# Editing a minibinder against a Malvaceae dirigent protein

The surface covered by this 92-residue minibinder was a patch of β-strands and bordering loops on a dirigent protein from the Malvaceae, where hydrophobic side chains lay among polar ones. Every structure and outcome here was computed by a model, and no binding was measured.

Target (possibly one domain of the protein): MRGTLMLTWILIICLSQVAAQSQRQYYSETRPHIPRPIKVTNLHFFMHENLGGTNASAVIVAQSNITSNDNNSSVPFGTLFAVDDPLRIGPEPDSEVIGNAQGLSLLAGTNPRTSTTYFDFGFTTGKYNGSSISMFSRTDLELAVVGGRGRLRMATGFALLNPYLINATTVIIEFDVTLFHH

Starting binder: DDDDDDKNITTYTYTIEVTNKNGDILHIYIQYELDNDTGKVKRLFIMIIYKNADKNPPQRMFDLSGRDGKYTQDDVEKLIEKIEKSAEKAMQ

Predicted starting complex, target first:
């Protein structure tokens, strides 16, 4: 009598599992996460931005219609830039290209003037060829790493920025990046 | 004593505009905050925009803002001078 009830109960459970597996879903089995060791990787490179002419590496894509006063007529709050800058191994304009920064910058501060930046840094050489990291934070001497792709998937960390060269036609920013990833 | 934002701060704004023979305009806007007690630049913002008179997409150059605390006013004035000289050369 106990064995009959146990067999019936086992059969009901098995039939329920078969029915659940026959149904198509957009999700699959959920499992507990098993932690892997975290690696620390340091990256060092230079972002080169050129002004002007037909070869500009940054462009305005939207502007606010907010009326400016005497001190800001051509650069209003809410200006949005698209950016595609080469990443190079050094500050020299002929140094090896190792990738590119693609993204946007938004003039989001009114007083004082400040901006917010999103960059995807895609690498085209070396160990991380085909991988990228994502940064999104205030445009500051530090940027937050909020993600990564490829070999740098789920990366977090920070970047420290040092303006190497600023003139009317060229901006070169030195990046010291500390990544935490698997 | 803990409120640095409202202390003895002077805000400087510097604008350079250069036009070339084609009607292109290079517009440079620099704003910084000087802490008069320490002589340090508290905030530095630089915006440089190149506008082509005959073409639609104006170019953006560089915008950097943030607290630095490392620069003196002398450092920023030298930087402004370098930017101005390079602007004149680029637009000749």
């Amino acid at each position: 009598m106990r064995g009959t009830l146990m067999l019936t109960w086992i059969l009901i459970i098995c039939l329920s599992q078969v029915a659940a597996q026959s149904q198509r879903q957009y999700y699959s089995e959920t499992r507990p996460h098993i932690p892997r060791p975290i690696k620390v990787t340091n990256l060092h490179f230079f972002m080169h931005e050129n002004l002007g002419g037909t070869n500009a590496s940054a462009v305005i894509v939207a502007q606010s219609n907010i009326t400016s006063n005497d001190n800001n007529s051509s650069v209003p709050f809410g200006t949005l830039f698209a950016v595609d800058d080469p990443l190079r191994i050094g500050p020299e304009p002929d140094s090896e290209v190792i990738g590119n920064a693609q993204g946007l910058s938004l003039l989001a501060g009114t007083n004082p003037r400040t901006s917010t930046t999103y960059f995807d840094f895609g690498f085209t050489t070396g160990k991380y060829n085909g991988s990228s990291i994502s940064m999104f934070s205030r445009t500051d001497l530090e940027l937050a790493v909020v993600g990564g792709r490829g070999r740098l998937r789920m990366a977090t960390g920070f970047a420290l920025l040092n303006p190497y060269l600023i003139n009317a036609t060229t901006v070169i920013i030195e990046f010291d990046v500390t990544l935490f990833h698997h | 004593d803990d409120d640095d934002d409202d202390k003895n701060i002077t805000t400087y704004t510097y604008t350079i505009e250069v036009t070339n023979k084609n009607g292109d305009i290079l517009h440079i806007y620099i704003q910084y905050e000087l802490d008069n007690d320490t002589g340090k630049v508290k905030r530095l913002f630089i915006m440089i925009i190149y506008k082509n008179a005959d073409k639609n997409p104006p170019q953006r150059m560089f915008d950097l803002s943030g607290r630095d605390g490392k620069y003196t006013q002398d450092d920023v004035e030298k930087l402004i001078e370098k930017i101005e000289k390079s602007a004149e050369k680029a637009m000749q």

The binder approached mainly through strands 3 and 4, the loop between them and helix 2. Each mutant was made from the running best and compared with it, and all edits were to the binder.

## The binder's central strands

The first mutant, F45→M, L64→N and A90→L, ranked worse than the start. On strand 3, F45 had rested against target L107 and R113, and methionine kept only R113. On strand 4, L64 had met target L141 and P163, whereas polar asparagine merely grazed L141. L90 in helix 2 settled against target T169, perhaps too little to offset the lost hydrophobic contact.

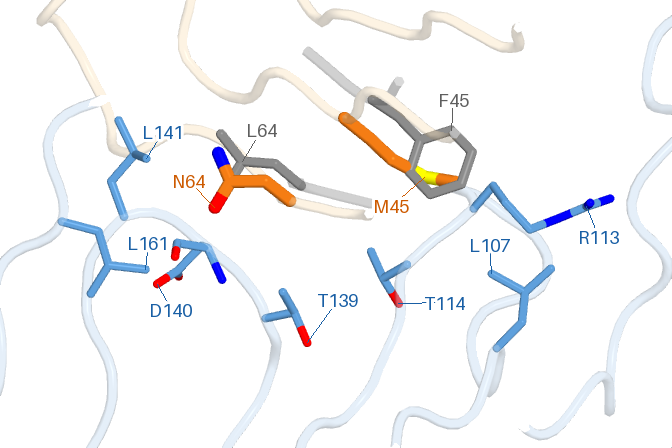
F45→M and L64→N near target L107, R113 and L141, with old side chains gray, new ones orange and target residues blue. Throughout, dashed lines are the polar contacts of just the one model drawn; the text follows the consensus of the predictions, so the two can differ.

With E33→R, I46→Y, S65→E and G66→Y, the modelled interface deteriorated. I46 had leaned on target I166, while the other three lay at the fringe, E33 by target P112 and S65 and G66 by target D140. Added bulk, or an acid beside D140, may have been unwelcome, but the model found no reliable placement from which to judge.

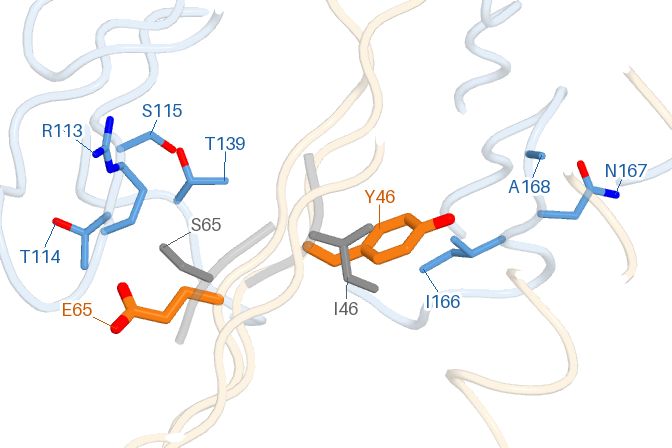
S65→E and I46→Y with target R113, T114, T139 and I166.

H27→S with F45→Y gave a poorer predicted binder. H27 on strand 2 had hydrogen-bonded to target S74, a reach that the shorter serine might lack, and tyrosine added a hydroxyl to the ring beside target L107 and R113. The docking became uncertain, and neither edit could be blamed alone.

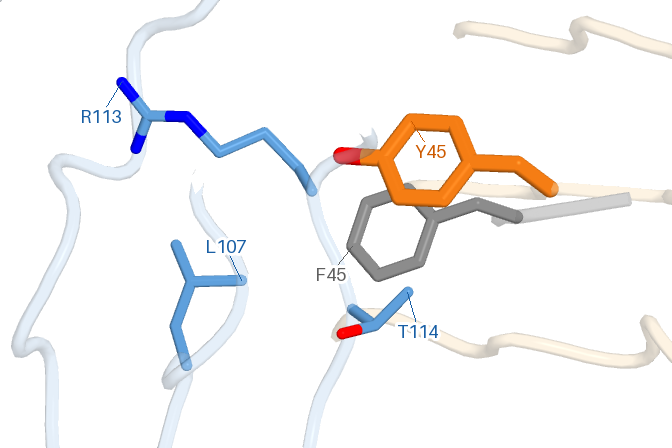
F45→Y beside target L107, R113 and T114.

## Strand 3 and the binder's loops

R43→Y, P57→Q and P58→S ranked better, and all three entered the running best. R43 on strand 3 had touched target P112. Tyrosine kept that contact, added target T114 and hydrogen-bonded to the backbone of target R113, plausibly also relieving repulsion between the arginines. In the loop, Q57 brushed the target around G52 and A56, where proline had made no lasting contact. S58 still met target I60, but the backbone hydrogen bond moved from I60 to target A58. Unlike proline, serine has a backbone NH, which may have allowed the new pairing. Binder I46 lost its contact with target I166.

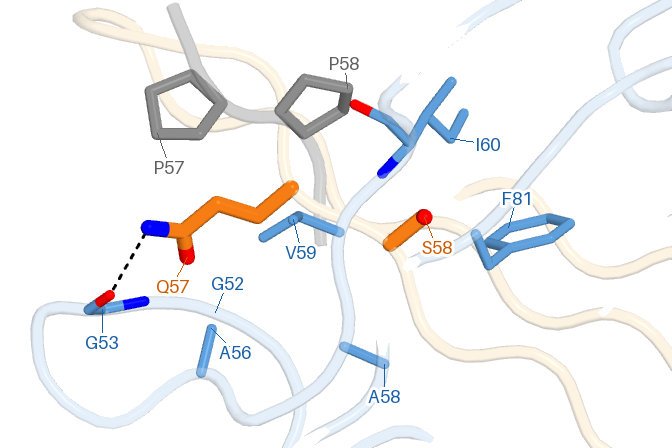
P58→S and P57→Q near target A56, A58, V59 and I60, with the old binder laid onto the new pose.

The mutant carrying Y43→F, I48→V, Q57→E and K70→S was predicted to bind far more weakly. It removed the hydroxyl from Y43, shortened the strand 3 side chain lying against target L51 and A168, put a charge near target G52, and replaced a loop lysine that had hydrogen-bonded to target N162. No trustworthy complex emerged to separate these effects.

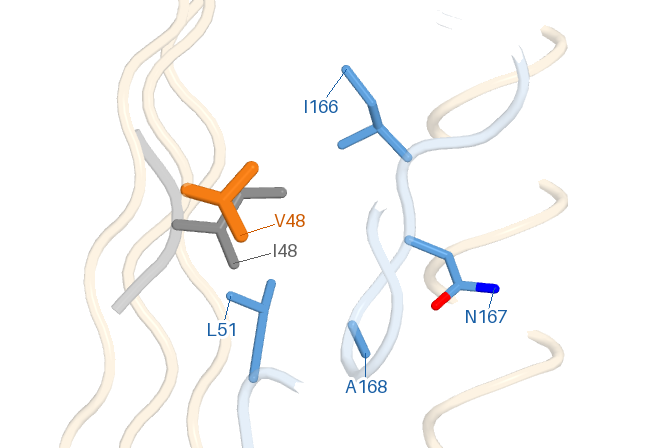
I48→V beside target L51, I166 and A168.

F45→E, L64→V and Y71→K were far inferior by the score. F45 had been nestled against target V75, L107 and R113, while L64 and the loop residue Y71 only skimmed target L141 and P163, respectively. A charge so close to hydrophobic side chains could have been costly, though the binder's position was too uncertain to show it.

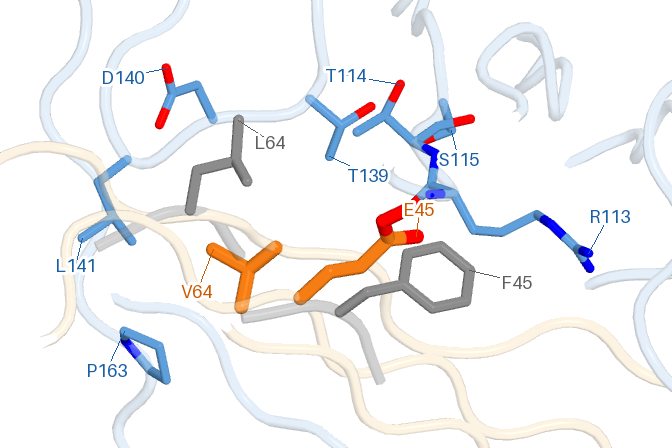
F45→E and L64→V near target R113, T114, L141 and P163.

Two loop edits, Q59→L and D68→R, ranked worse. Q59 had lain against target E49 and L51, whereas leucine made only glancing contacts with target L51, A58 and F81. R68 reached target L141, which aspartate had not, but binder F45 lost target V75. The running best stayed as it was.

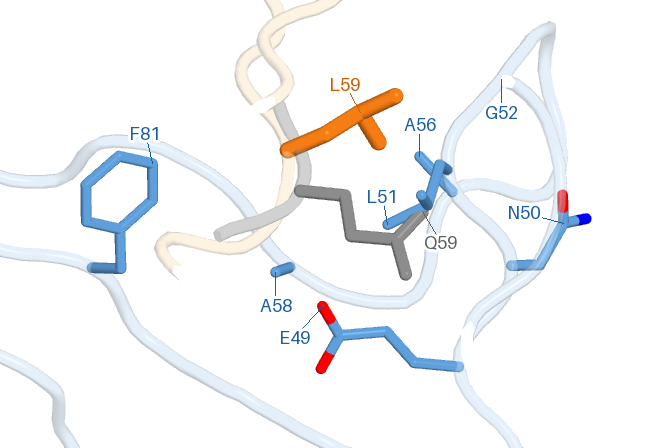
Q59→L among target E49, L51, A58 and F81.

## The face toward the target's serine loop

The modelled interface improved with T15→K, F45→Y, M47→E and M61→V, and all four were carried forward. M47 on strand 3 had covered target V75, F81 and L107. Glutamate kept V75 and hydrogen-bonded to target S73 and S74, whose hydroxyls and backbone suit a carboxylate. V61 on strand 4 took over F81 and L107, where M61 had made no consistent contact.

On strand 1, K15 reached the backbone of target N71 and lay along N72, which threonine had not done. Y45 retained only target R113, while binder I49 gained target V75. F45→Y had also appeared in a poorer mutant, so its own worth remained unclear.

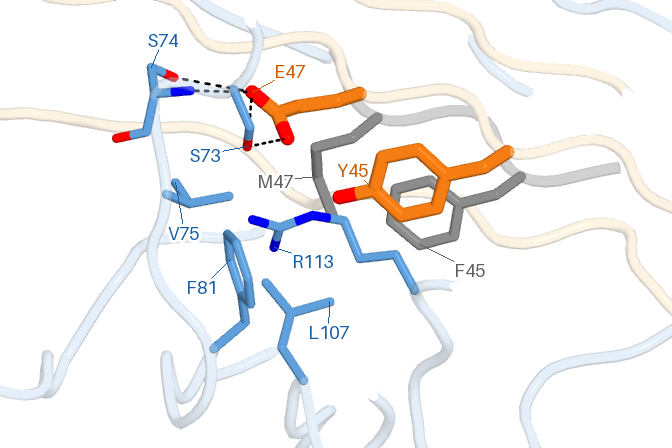
M47→E and F45→Y with target S73, S74, V75, L107 and R113.

## Strand 4 and its neighbours

Q59→L with D63→I ranked about level and was not adopted. Where glutamine had made only light contacts, L59 met target I60, V75 and F81 and paired with the backbone of target A58. I63 lay against target T114 and S115 but lacked the aspartate's hydrogen bond to the S115 backbone, and binder L64 lost target P163. Gains and losses may have cancelled.

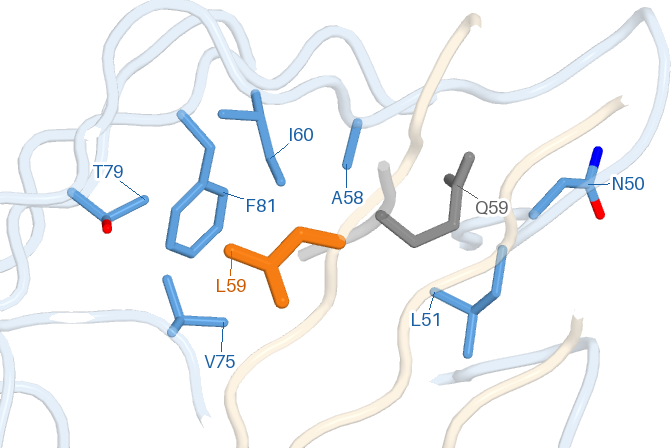
Q59→L near target A58, I60, V75 and F81.

K15→R, F62→S, D63→A and A87→V made a much poorer predicted binder. F62 had pressed against target V171 and I173, and serine exchanged that hydrophobic contact for a hydrogen bond to target S115. A63 let go of target T114 and S115, and R15 lost the lysine's hold on target N71 and N72. Position 87 in helix 2 stayed marginal to target A168. Losing the aromatic ring was a plausible cause, though not an isolated one.

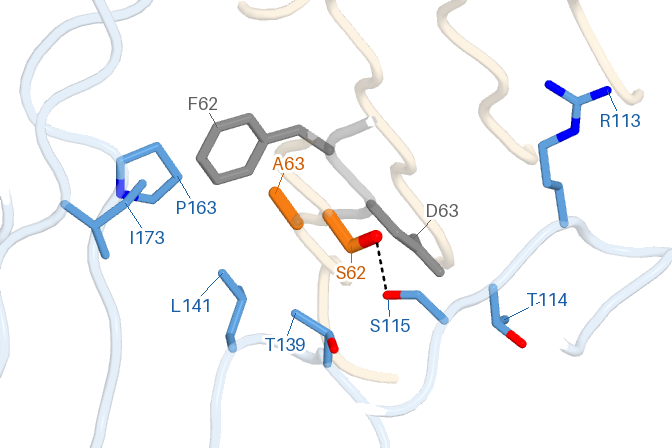
F62→S and D63→A with target T114, S115 and I173.

The combination H27→F, I48→L, L64→F and S65→M was inferior by the score. F27 loosened the contact with target S74. L48 left target L51 and A168 and only skirted I166 and N167, suggesting that isoleucine's branching fitted there more closely. F64 preserved the contacts with target L141 and P163, and M65 firmed up against target T114.

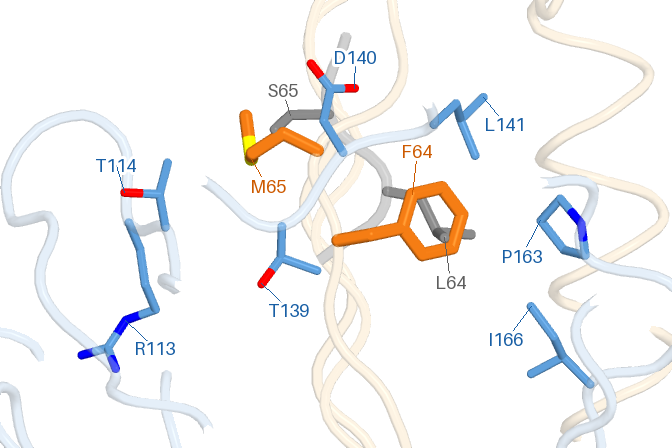
L64→F and S65→M near target T114, L141 and P163.

N52→L, R60→A, L64→M and D68→R were together predicted to bind more tightly and became part of the running best. R60 had formed a salt bridge with target E49; alanine gave it up and sat against target L51. M64 kept target L141 but not P163. Loop positions 52 and 68 had lacked stable partners, but now L52 met target G53, and R68 lay on target L141 with a salt bridge to target E142.

Binder I46 regained target I166, and binder Y50 gained target L51 and a hydrogen bond to the backbone of target A168. R68 had lacked its salt bridge in the earlier, poorer mutant, so its value may have depended on its surroundings.

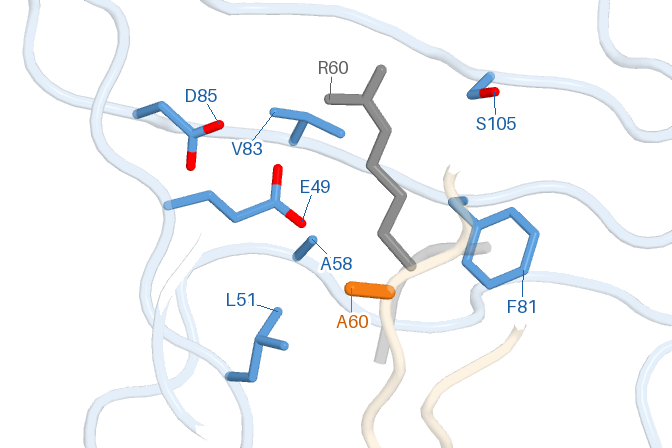
R60→A beside target E49, L51, A58 and F81.

Q59→L with K82→D left the ranking essentially unchanged, and neither edit was kept. Leucine added target V75 to glutamine's contacts with target I60 and F81. In helix 2, D82 lost the lysine's faint contact with target N167, and binder E47 lost a hydrogen bond to target S74.

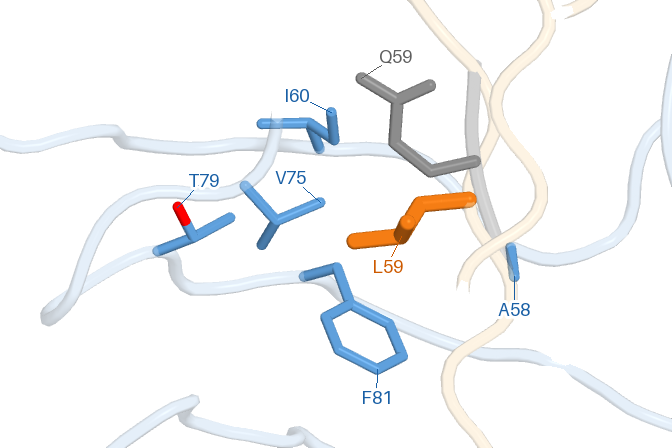
Q59→L with target I60, V75 and F81.

## Strand 3 and the surrounding contacts

With Y43→N, K55→L, G69→A and A90→L, the modelled interface deteriorated sharply. N43 still touched target P112 but lost both the packing and the backbone hydrogen bond at target R113, probably for lack of reach. In the loops, L55 drifted from target T54 and A69 remained peripheral to target L141. L90 again met target T169, while binder I46 and Y50 lost their recently gained contacts.

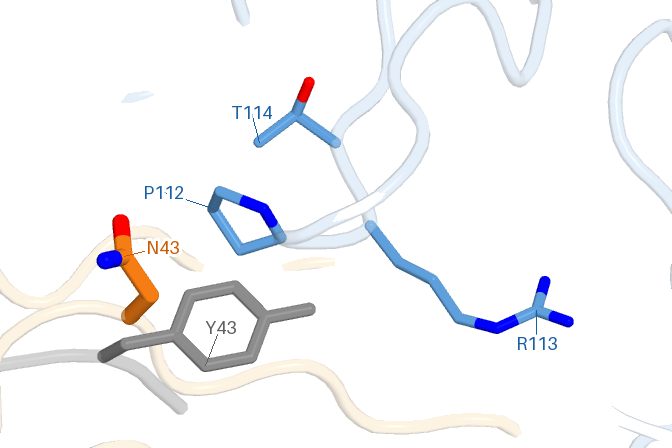
Y43→N beside target P112, R113 and T114.

K15→L, E47→I and Y50→F ranked far worse. Each removed a hydrogen-bonding group: L15 lost target N71 and N72, I47 kept target V75 but not the bonds to S73 and S74, and F50 kept target L51 and G52 but not the bond to A168. The binder shifted, and its Q59 left target I60 and F81. Hydrophobic groups appeared to be poor substitutes for this set of polar contacts.

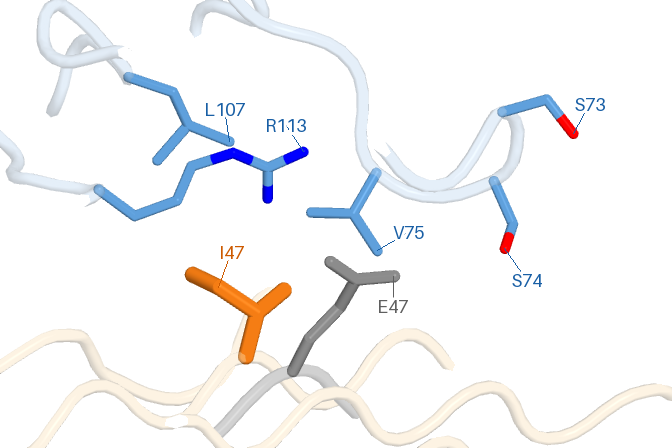
E47→I near target S73, S74 and V75.

Y43→G, I46→L, Q59→L and A87→Y were predicted to bind much more weakly. With no side chain, G43 abandoned target P112 and R113. L46 kept target I166, L59 slipped off target I60 and F81, and Y87 hardly reached target A168 despite its size. Binder F62 and R68 also lost target L141. As with asparagine at position 43, losing the ring may have loosened this side of the interface.

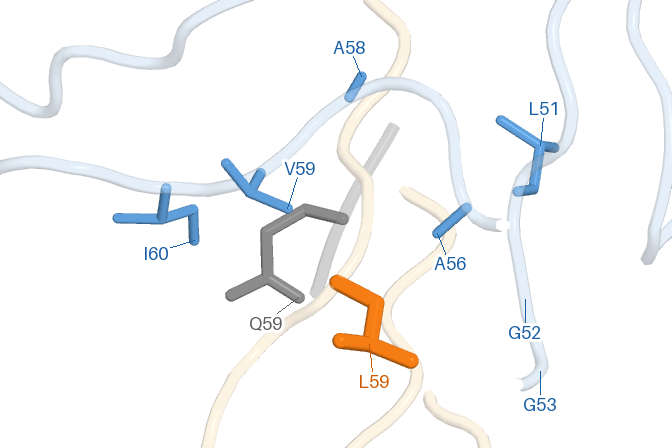
Q59→L near target L51, A58, V59 and I60.

I49→L with D63→I gave a better predicted binder, and both edits were kept. On strand 3, L49 met target S74 and V75, as isoleucine had. D63 had touched target T114 and hydrogen-bonded to S115, whereas I63 lay against target V75, F81 and L107, a hydrophobic patch suited to it. Binder Q59 paired with the backbone of target I60, although binder I46 lost target I166 and Y50 lost target L51. I63 had faced T114 and S115 in the earlier, level mutant, so any benefit seemed to depend on how strand 4 was seated.

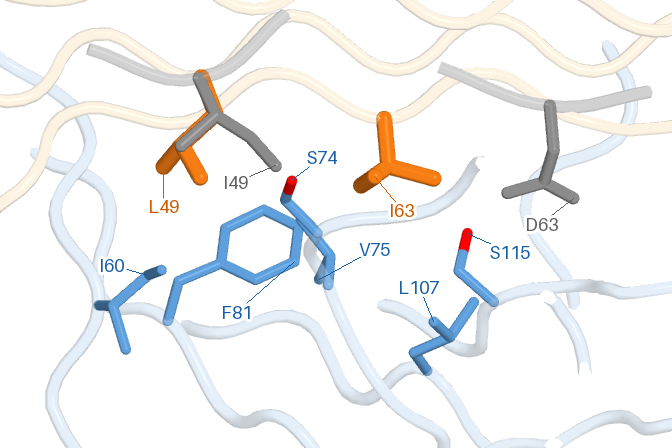
D63→I and I49→L with target S74, V75, F81 and L107, the old binder laid onto the new pose.

## The whole interface

That mutant was the overall best, ranking far better than the start with a confidently predicted interface.

Final binder: DDDDDDKNITTYTYKIEVTNKNGDILHIYIQYELDNDTGKVKYLYIEILYKLADKNQSQAVFIMSGRRGKYTQDDVEKLIEKIEKSAEKAMQ

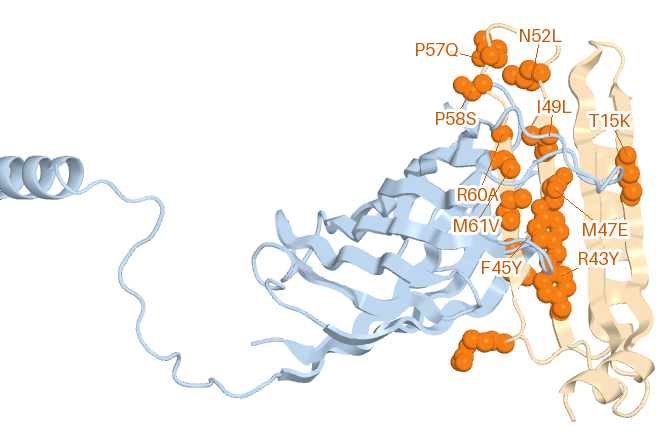
The final complex, with the target pale blue, the binder pale orange and side chains that differ from the start as orange spheres.

The predictions favored a hydrophobic centre with polar edges, although edits always came in groups and individual credit remained an inference. On the binder's strand 4, V61 and I63 covered the target's I60, V75, F81 and L107, aromatic F62 met its L51, I166 and V171, and M64 met its P163 and I166. Binder I48 and small A60 also lay against target L51, while the backbones of binder Q59 and V61 paired with target I60 and A58.

At the edges, the favored side chains could both pack and hydrogen-bond. Binder H27, Y29 and E47 engaged the target's D70–V75 loop, with K15 alongside. Binder Y43 and Y45 lay by target P112 and R113, and E47 formed a salt bridge with R113. Binder R68 paired with target E142, and S86 bonded to the backbone of target A168.

The predictions disfavored mutants that removed the ring at binder position 43, 45 or 62, replaced H27 or I48, or made K15, E47 and Y50 nonpolar together. No mutant with leucine at 59, or with a larger residue at 87 or 90, ranked better.